Engineer: Which surface of the bacterial arylsulfatase-activating protein AslB does this minibinder cover?

The target sequence is: MPSWQFGDFLNQIFDIWIRRDVERVIVQMFEVALAAWMGQPPVLCVHSPTCGHAFALESNGDLYNCDHYVYPEHKLGNIHHSDIKTLNNSEQAIAFGQAKRETLTAECRSCEFRFVCHGGCPKHRFAVSPSGHPGHNYLCAGYKHFFQHITRYMNVCQQLLEAGYPLAAIMPWLADEERKPSKTRSRNEPCPCGSGKNIKSAAADKEKTPSV

The starting binder is: RRRRRYRRARRIIFRLQRRVRRAKFGLRRIQLRALSFYYRVKRKSKNKGAIKRLKKALDKLNKIINTLMKILNIIEAILNALLSQVRKEELKD

Predicted structure:
Amino acid sequence: MPSWQFGDFLNQIFDIWIRRDVERVIVQMFEVALAAWMGQPPVLCVHSPTCGHAFALESNGDLYNCDHYVYPEHKLGNIHHSDIKTLNNSEQAIAFGQAKRETLTAECRSCEFRFVCHGGCPKHRFAVSPSGHPGHNYLCAGYKHFFQHITRYMNVCQQLLEAGYPLAAIMPWLADEERKPSKTRSRNEPCPCGSGKNIKSAAADKEKTPSV
Amino acid sequence: RRRRRYRRARRIIFRLQRRVRRAKFGLRRIQLRALSFYYRVKRKSKNKGAIKRLKKALDKLNKIINTLMKILNIIEAILNALLSQVRKEELKD
């Protein structure tokens, strides 16, 4: 699947999810985005600043940095001779994970979405960046397309959280925004950043305190 | 047969892998709900002592959840290794 079409697919799924399914359905990529915008550590290795937390363990007890790198040079040790906590904290395990951050292209280092993307999995970094640098994530354009699309929704989620509402409040908030007169809801929607939408108005509709 | 045994083993491992991932994301949702509750109290309460105690409780919850995440990461690594071995044995047959 081409990178842009990958991002477009994610956008279409996200648009349904953010309006109907935030409370009921866990979609891994969307949960990673939520956590990142809310300042929480990532759950998935592909979107972590460093790697090496998804160890591969062979049946003989040999432990490797990652299941994509089961080769002798990436062997950390054997769990029959060393505990996994010690191997996890070893200099080799740390250096492997830190290489992910240290090999980022200049575009990734200055990218506005670095905080959620972290350049993707090193195994996918076989493309040339827009300015000609090697070692770029071949899915970059798709991920950037996706992160740009969801930014306005993530900002609303953050504002709801900071106002003390559950994140599911975004669903009635969006329903309320989309009921406004059609001239304010044209096909050419305004930029989500700086839209001026009043988060408290939508949240007040949800804030009604019925007994639970 | 051995081929059916391998297929059953893969299905079990996939199911466990999925459950581990759901647990990890579930723990993150608990953290976000706790954070939301903290912001609600911080915004509405004038009792700075209670807010400070609630923040300490939130920090403790986050430490517990982070420890659970490390354990779940280890379980996931073990499941990946088991899956790799099943696939390796299946290819030899």

Analyst: Binder helix 1 lies across the target's V22 to L44 region and its L161 to L167 segment. Helix 2 follows target F55 to S59, which includes a short strand, and reaches target I84. All structures and outcomes here are computed predictions, with no assay behind them.

Engineer: What happens with K24→R and R29→I?

Analyst: Binder K24 rests against target V43, while R29 forms a salt bridge with target E31 and hydrogen-bonds to the V22 and E23 backbone. The calculation disfavors this candidate and finds no reliable placement for it. Isoleucine cannot make those polar links, a likely cost.

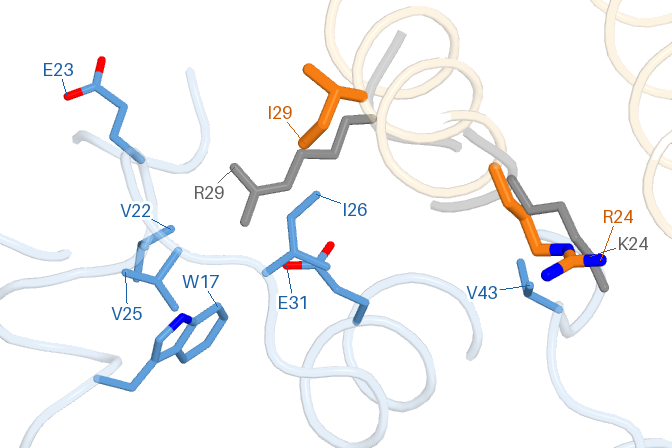
K24→R and R29→I near target E23, E31 and V43, with old side chains gray, new ones orange and target residues blue. These views use one predicted model apiece and draw its polar contacts as dashes; the text counts only contacts that most of the models share.

Engineer: And S36→A, R43→Q and M69→Q?

Analyst: Binder S36 hydrogen-bonds to the target backbone at G164 and Y165, R43 does so at A163, and M69 grazes target V43. The predicted effect is negative. The binding geometry is uncertain, so no single substitution can be blamed.

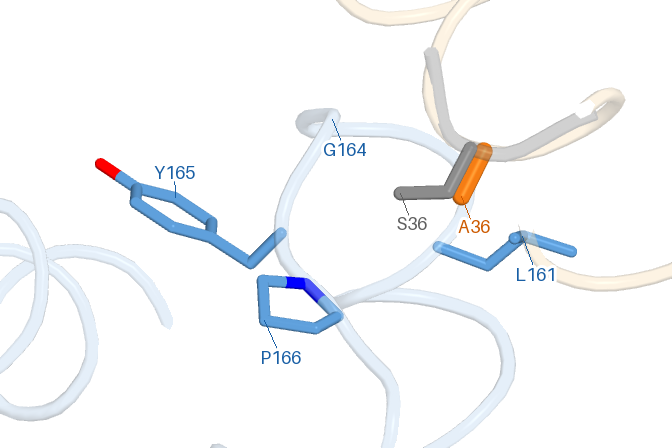
S36→A beside target L161, G164, Y165 and P166.

Engineer: What about F25→V, Q31→W and S84→G?

Analyst: Binder F25 nestles among target I26, Q28, E31, V43 and L44. Binder Q31 skims target Q40, and S84 has no steady partner. This candidate is predicted to impair binding, with no dependable pose. Valine may be too short for that patch, and glycine may loosen helix 2.

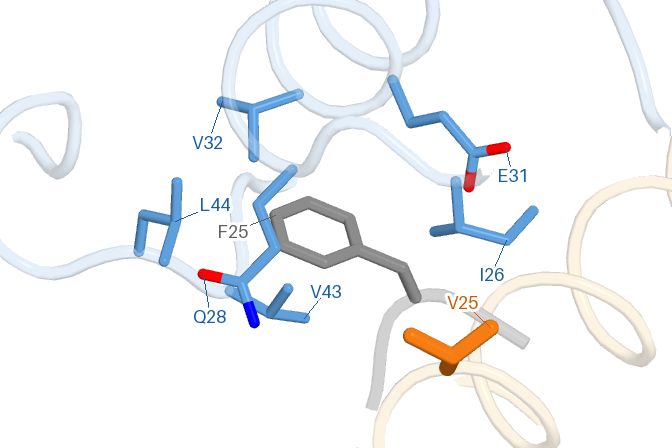
F25→V among target I26, Q28, V43 and L44.

Engineer: How do S36→L and R43→Y fare?

Analyst: Both original residues hydrogen-bond to the target backbone between A163 and Y165. The pair is disfavored by the calculation, and its position is unresolved. Leucine might crowd the loop that serine sits against.

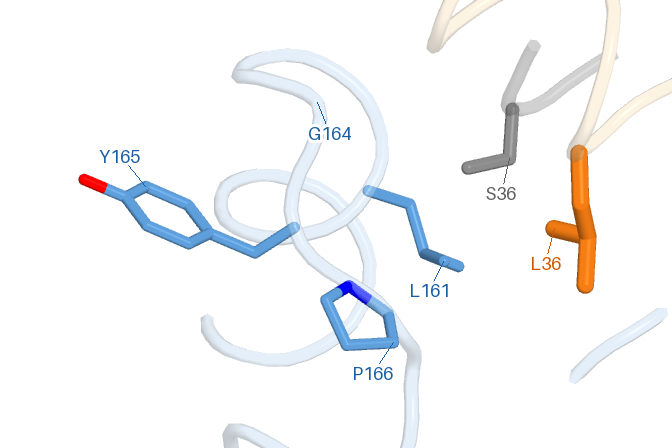
S36→L beside target G164, Y165 and P166.

Engineer: And R28→H, Y39→L and I74→V?

Analyst: Binder R28 touches target P41 and V43 and hydrogen-bonds to the P41 backbone. Binder Y39 covers target L161 and E162, and I74 meets target I84. The predicted effect is negative, so the start remains the running best. No clear pose emerges, but these smaller side chains may fall short of their partners.

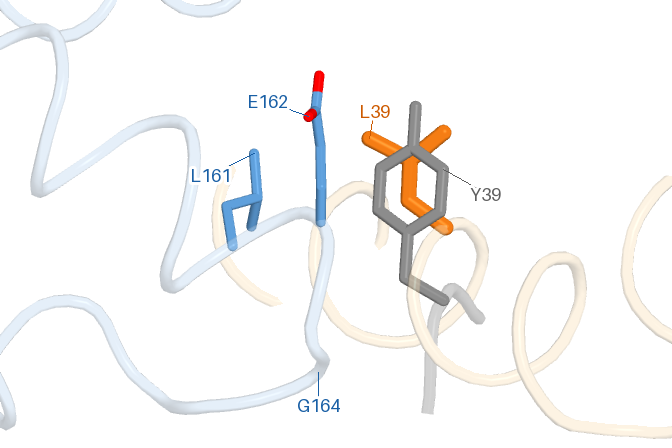
Y39→L near target L161, E162 and G164.

Engineer: What do R21→M and Q85→F do?

Analyst: Binder R21 only brushes target Q28, and Q85 lies against target S59. The modelled interface improves, making this the running best. M21 reaches target L44, F85 covers target L57 as well as S59, and binder S84 gains a hydrogen bond to the L57 backbone. Shielding these leucines with nonpolar side chains probably helps, though neither substitution is isolated.

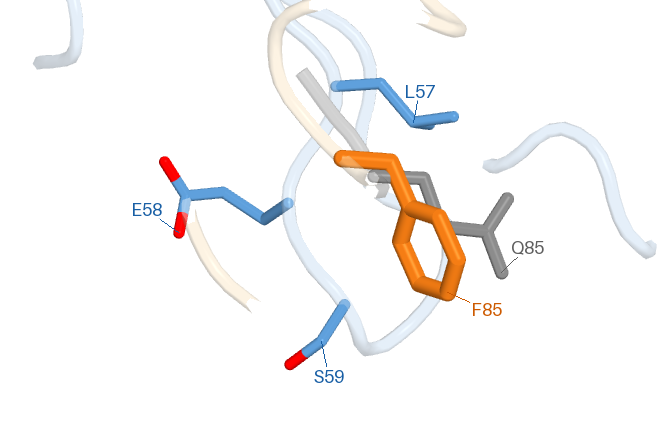
Q85→F beside target L57, E58 and S59.

Engineer: What about I74→F and S84→T?

Analyst: In the running best, binder I74 lacks a steady contact, while S84 touches target A56 and bonds to the L57 backbone. The calculation favors the pair, and both carry forward. F74 lies against target K85 and N88, and T84 keeps serine's contacts. Binder N73 and A77 also meet target H53, and E89 hydrogen-bonds to target S59. The ring's longer reach may help seat helix 2.

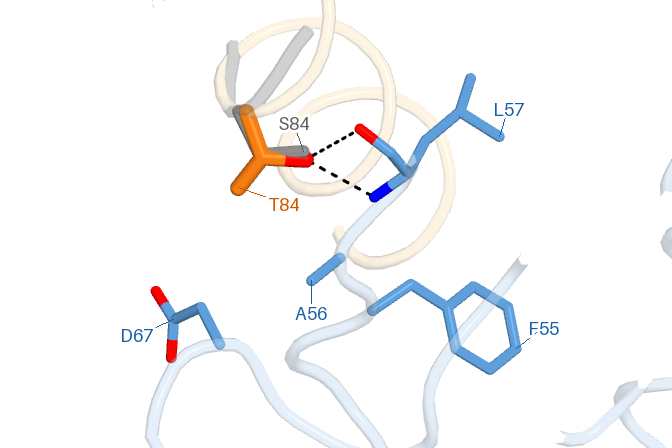
S84→T near target F55, A56, L57 and D67.

Engineer: And A81→L with K88→R?

Analyst: Binder A81 sits against target F55, their backbones hydrogen-bonded, and K88 forms a salt bridge with target E58. The modelled interface deteriorates. R88 keeps the bridge, and L81 adds target I84 but loses the backbone bond. Binder K24 and R29 also lose bonds to the target backbone, suggesting that added bulk shifts the whole binder.

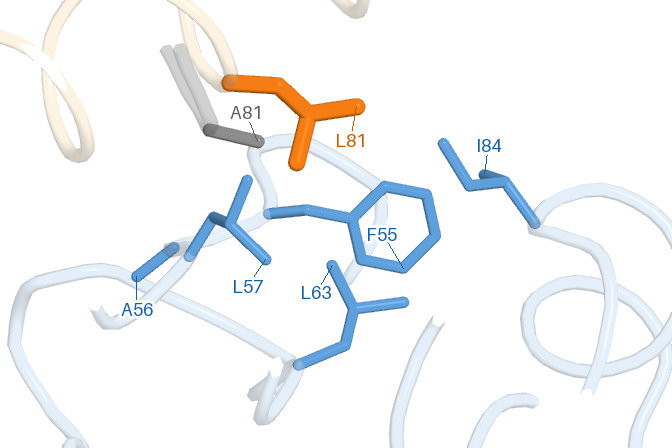
A81→L among target F55, L57, L63 and I84.

Engineer: How about R43→L, A81→E and F85→T?

Analyst: Binder R43 touches target A163, A81 hugs target F55, and F85 covers target L57 and S59. The predicted effect is strongly negative. L43 still meets A163, but E81 lands near the target's likewise negative E58, and T85 holds no steady contact. Charge repulsion and lost nonpolar cover are both plausible causes.

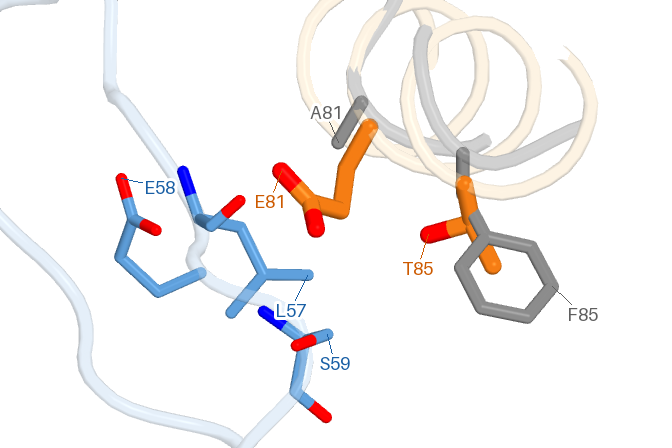
A81→E and F85→T beside target L57, E58 and S59.

Engineer: What comes of Q31→Y, S36→A and M69→I?

Analyst: Binder Q31 skims target Q40, S36 bonds to the target backbone at G164 and Y165, and M69 has no stable partner. This candidate is predicted to improve binding and becomes the running best. Y31 settles against Q40, I69 meets target V43, and binder R28 gains a hydrogen bond to Q40. A36 only grazes its loop. The added packing may outweigh serine's lost bonds, so S36→A need not explain the earlier setback.

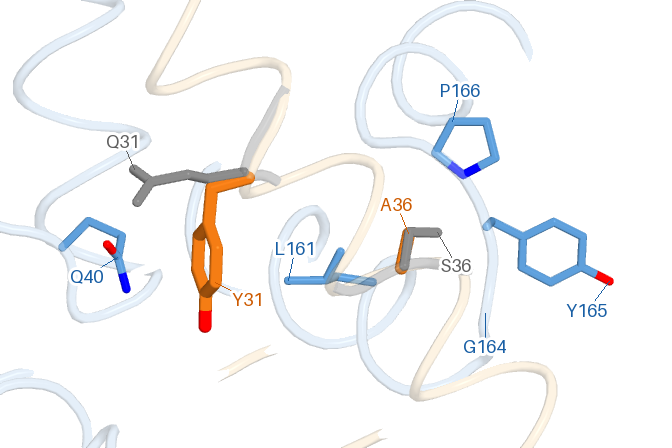
S36→A and Q31→Y with target Q40, G164 and Y165.

Engineer: And F25→L with R43→T?

Analyst: Binder F25 spreads over target I26, Q28, E31, V32, V43 and L44, while R43 touches target A163. The predicted effect is positive, and both are kept. L25 retains only Q28 and V43, and T43 still meets A163. Binder R28 gains contact with target V43, and L32 with target A35. Leucine may let helix 1 settle better while still covering the patch.

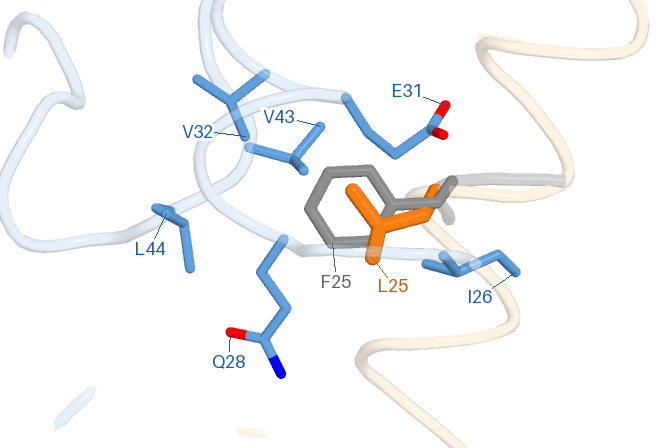
F25→L among target I26, Q28, E31 and V43.

Engineer: What about K24→R, L35→M and K88→Y?

Analyst: Binder K24 touches target V43 and bonds to its backbone, L35 meets target L161, and K88 pairs with target E58. The calculation strongly disfavors this candidate. M35 keeps its contact, but R24 loses the hydrogen bond, and Y88 trades the salt bridge for contact with target S59. Those polar losses probably matter.

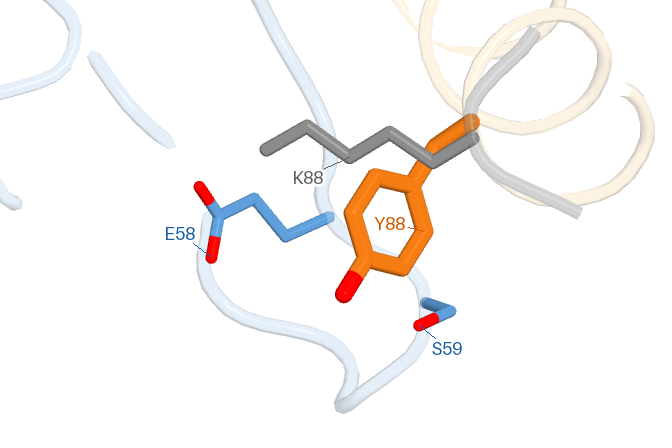
K88→Y beside target E58 and S59.

Engineer: How do I69→L, I78→M and K92→N fare?

Analyst: Binder I69 rests on target V43, I78 brushes target F55 and I84, and K92, in a loop, hydrogen-bonds to target S59. Together the substitutions are predicted to impair binding. L69 and M78 keep similar contacts, but N92 loses the bond, perhaps because asparagine is too short. Binder F74 also parts from target I84.

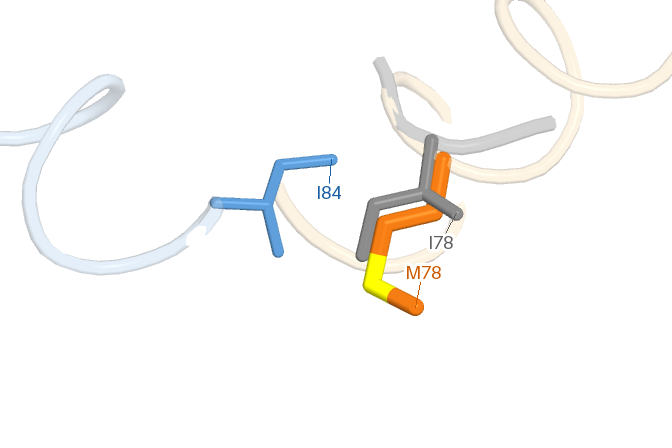
I78→M near target I84.

Engineer: And L35→P with Y39→A?

Analyst: Both original residues lie against target L161, and Y39 also covers target E162. The predicted effect is sharply negative, with no trustworthy placement. Proline likely disrupts helix 1, while alanine removes a broad contact surface.

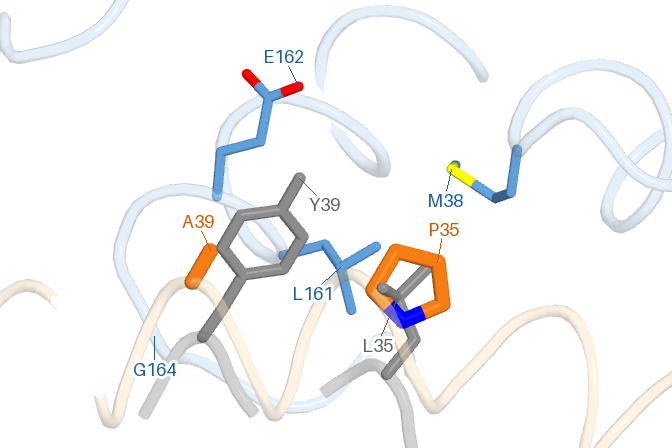
L35→P and Y39→A near target M38, L161 and E162.

Engineer: What happens with Y39→L and R40→N?

Analyst: Binder Y39 spans target L161 and E162, and R40 touches target G164. The modelled interface deteriorates. N40 keeps its partner, but L39 reaches only L161, and binder T43 leaves target A163. Tyrosine's length may help hold this end of the helix in place.

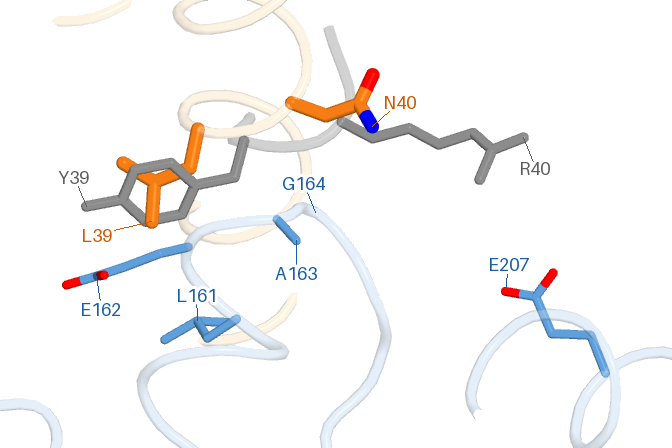
Y39→L and R40→N beside target L161 to G164.

Engineer: And L25→S with T84→I?

Analyst: Binder L25 contacts target Q28 and V43, while T84 touches target A56 and bonds to the L57 backbone. The candidate is heavily disfavored by the calculation and cannot be placed reliably. Serine probably gives up nonpolar contact, and isoleucine lacks the hydroxyl for that bond.

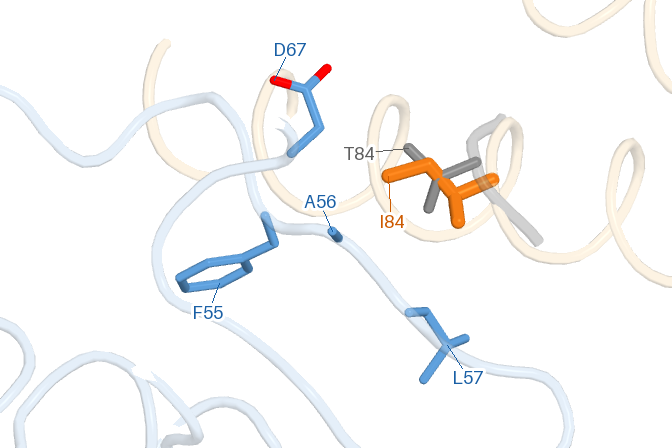
T84→I near target F55, A56, L57 and D67.

Engineer: Which design is best overall?

Analyst: The one carrying R21→M, F25→L, Q31→Y, S36→A, R43→T, M69→I, I74→F, S84→T and Q85→F. The calculation favors it far above the start and models its interface confidently.

Its sequence is: RRRRRYRRARRIIFRLQRRVMRAKLGLRRIYLRALAFYYRVKTKSKNKGAIKRLKKALDKLNKIINTLIKILNFIEAILNALLTFVRKEELKD

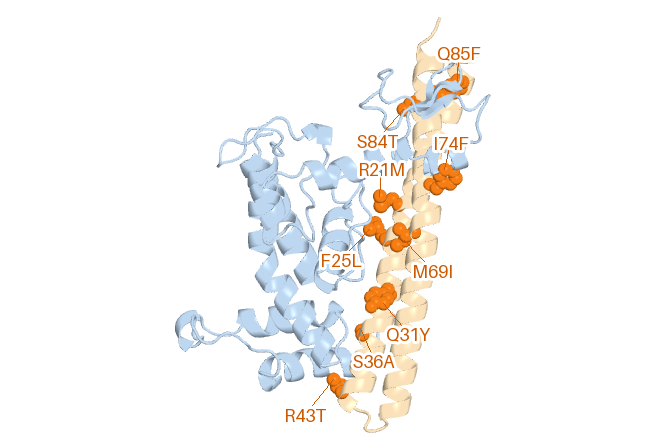
The final complex, with the target pale blue, the binder pale orange and side chains that differ from the start as orange spheres.

Engineer: So what does this target want from a binder?

Analyst: The substitutions come in groups, so individual preferences are inferences. On binder helix 1, the predictions favor nonpolar M21 and L25 over target Q28, V43 and L44, supported by I69 from helix 2. They favor Y31 against target Q40, and L32, L35 and aromatic Y39 across target M38, L167 and L161. Long, basic K24, R28 and R29 supply bonds to the target backbone, with R29 also pairing with target E31.

Along helix 2 and beyond, they favor aromatic rings at binder positions 74 and 85, a small residue at 81, a hydroxyl at 84, and lysines at 88 and 92 for target E58 and S59. They weigh against bulk or negative charge at binder position 81, short side chains at 25 or 39, proline within helix 1, and giving up either salt bridge.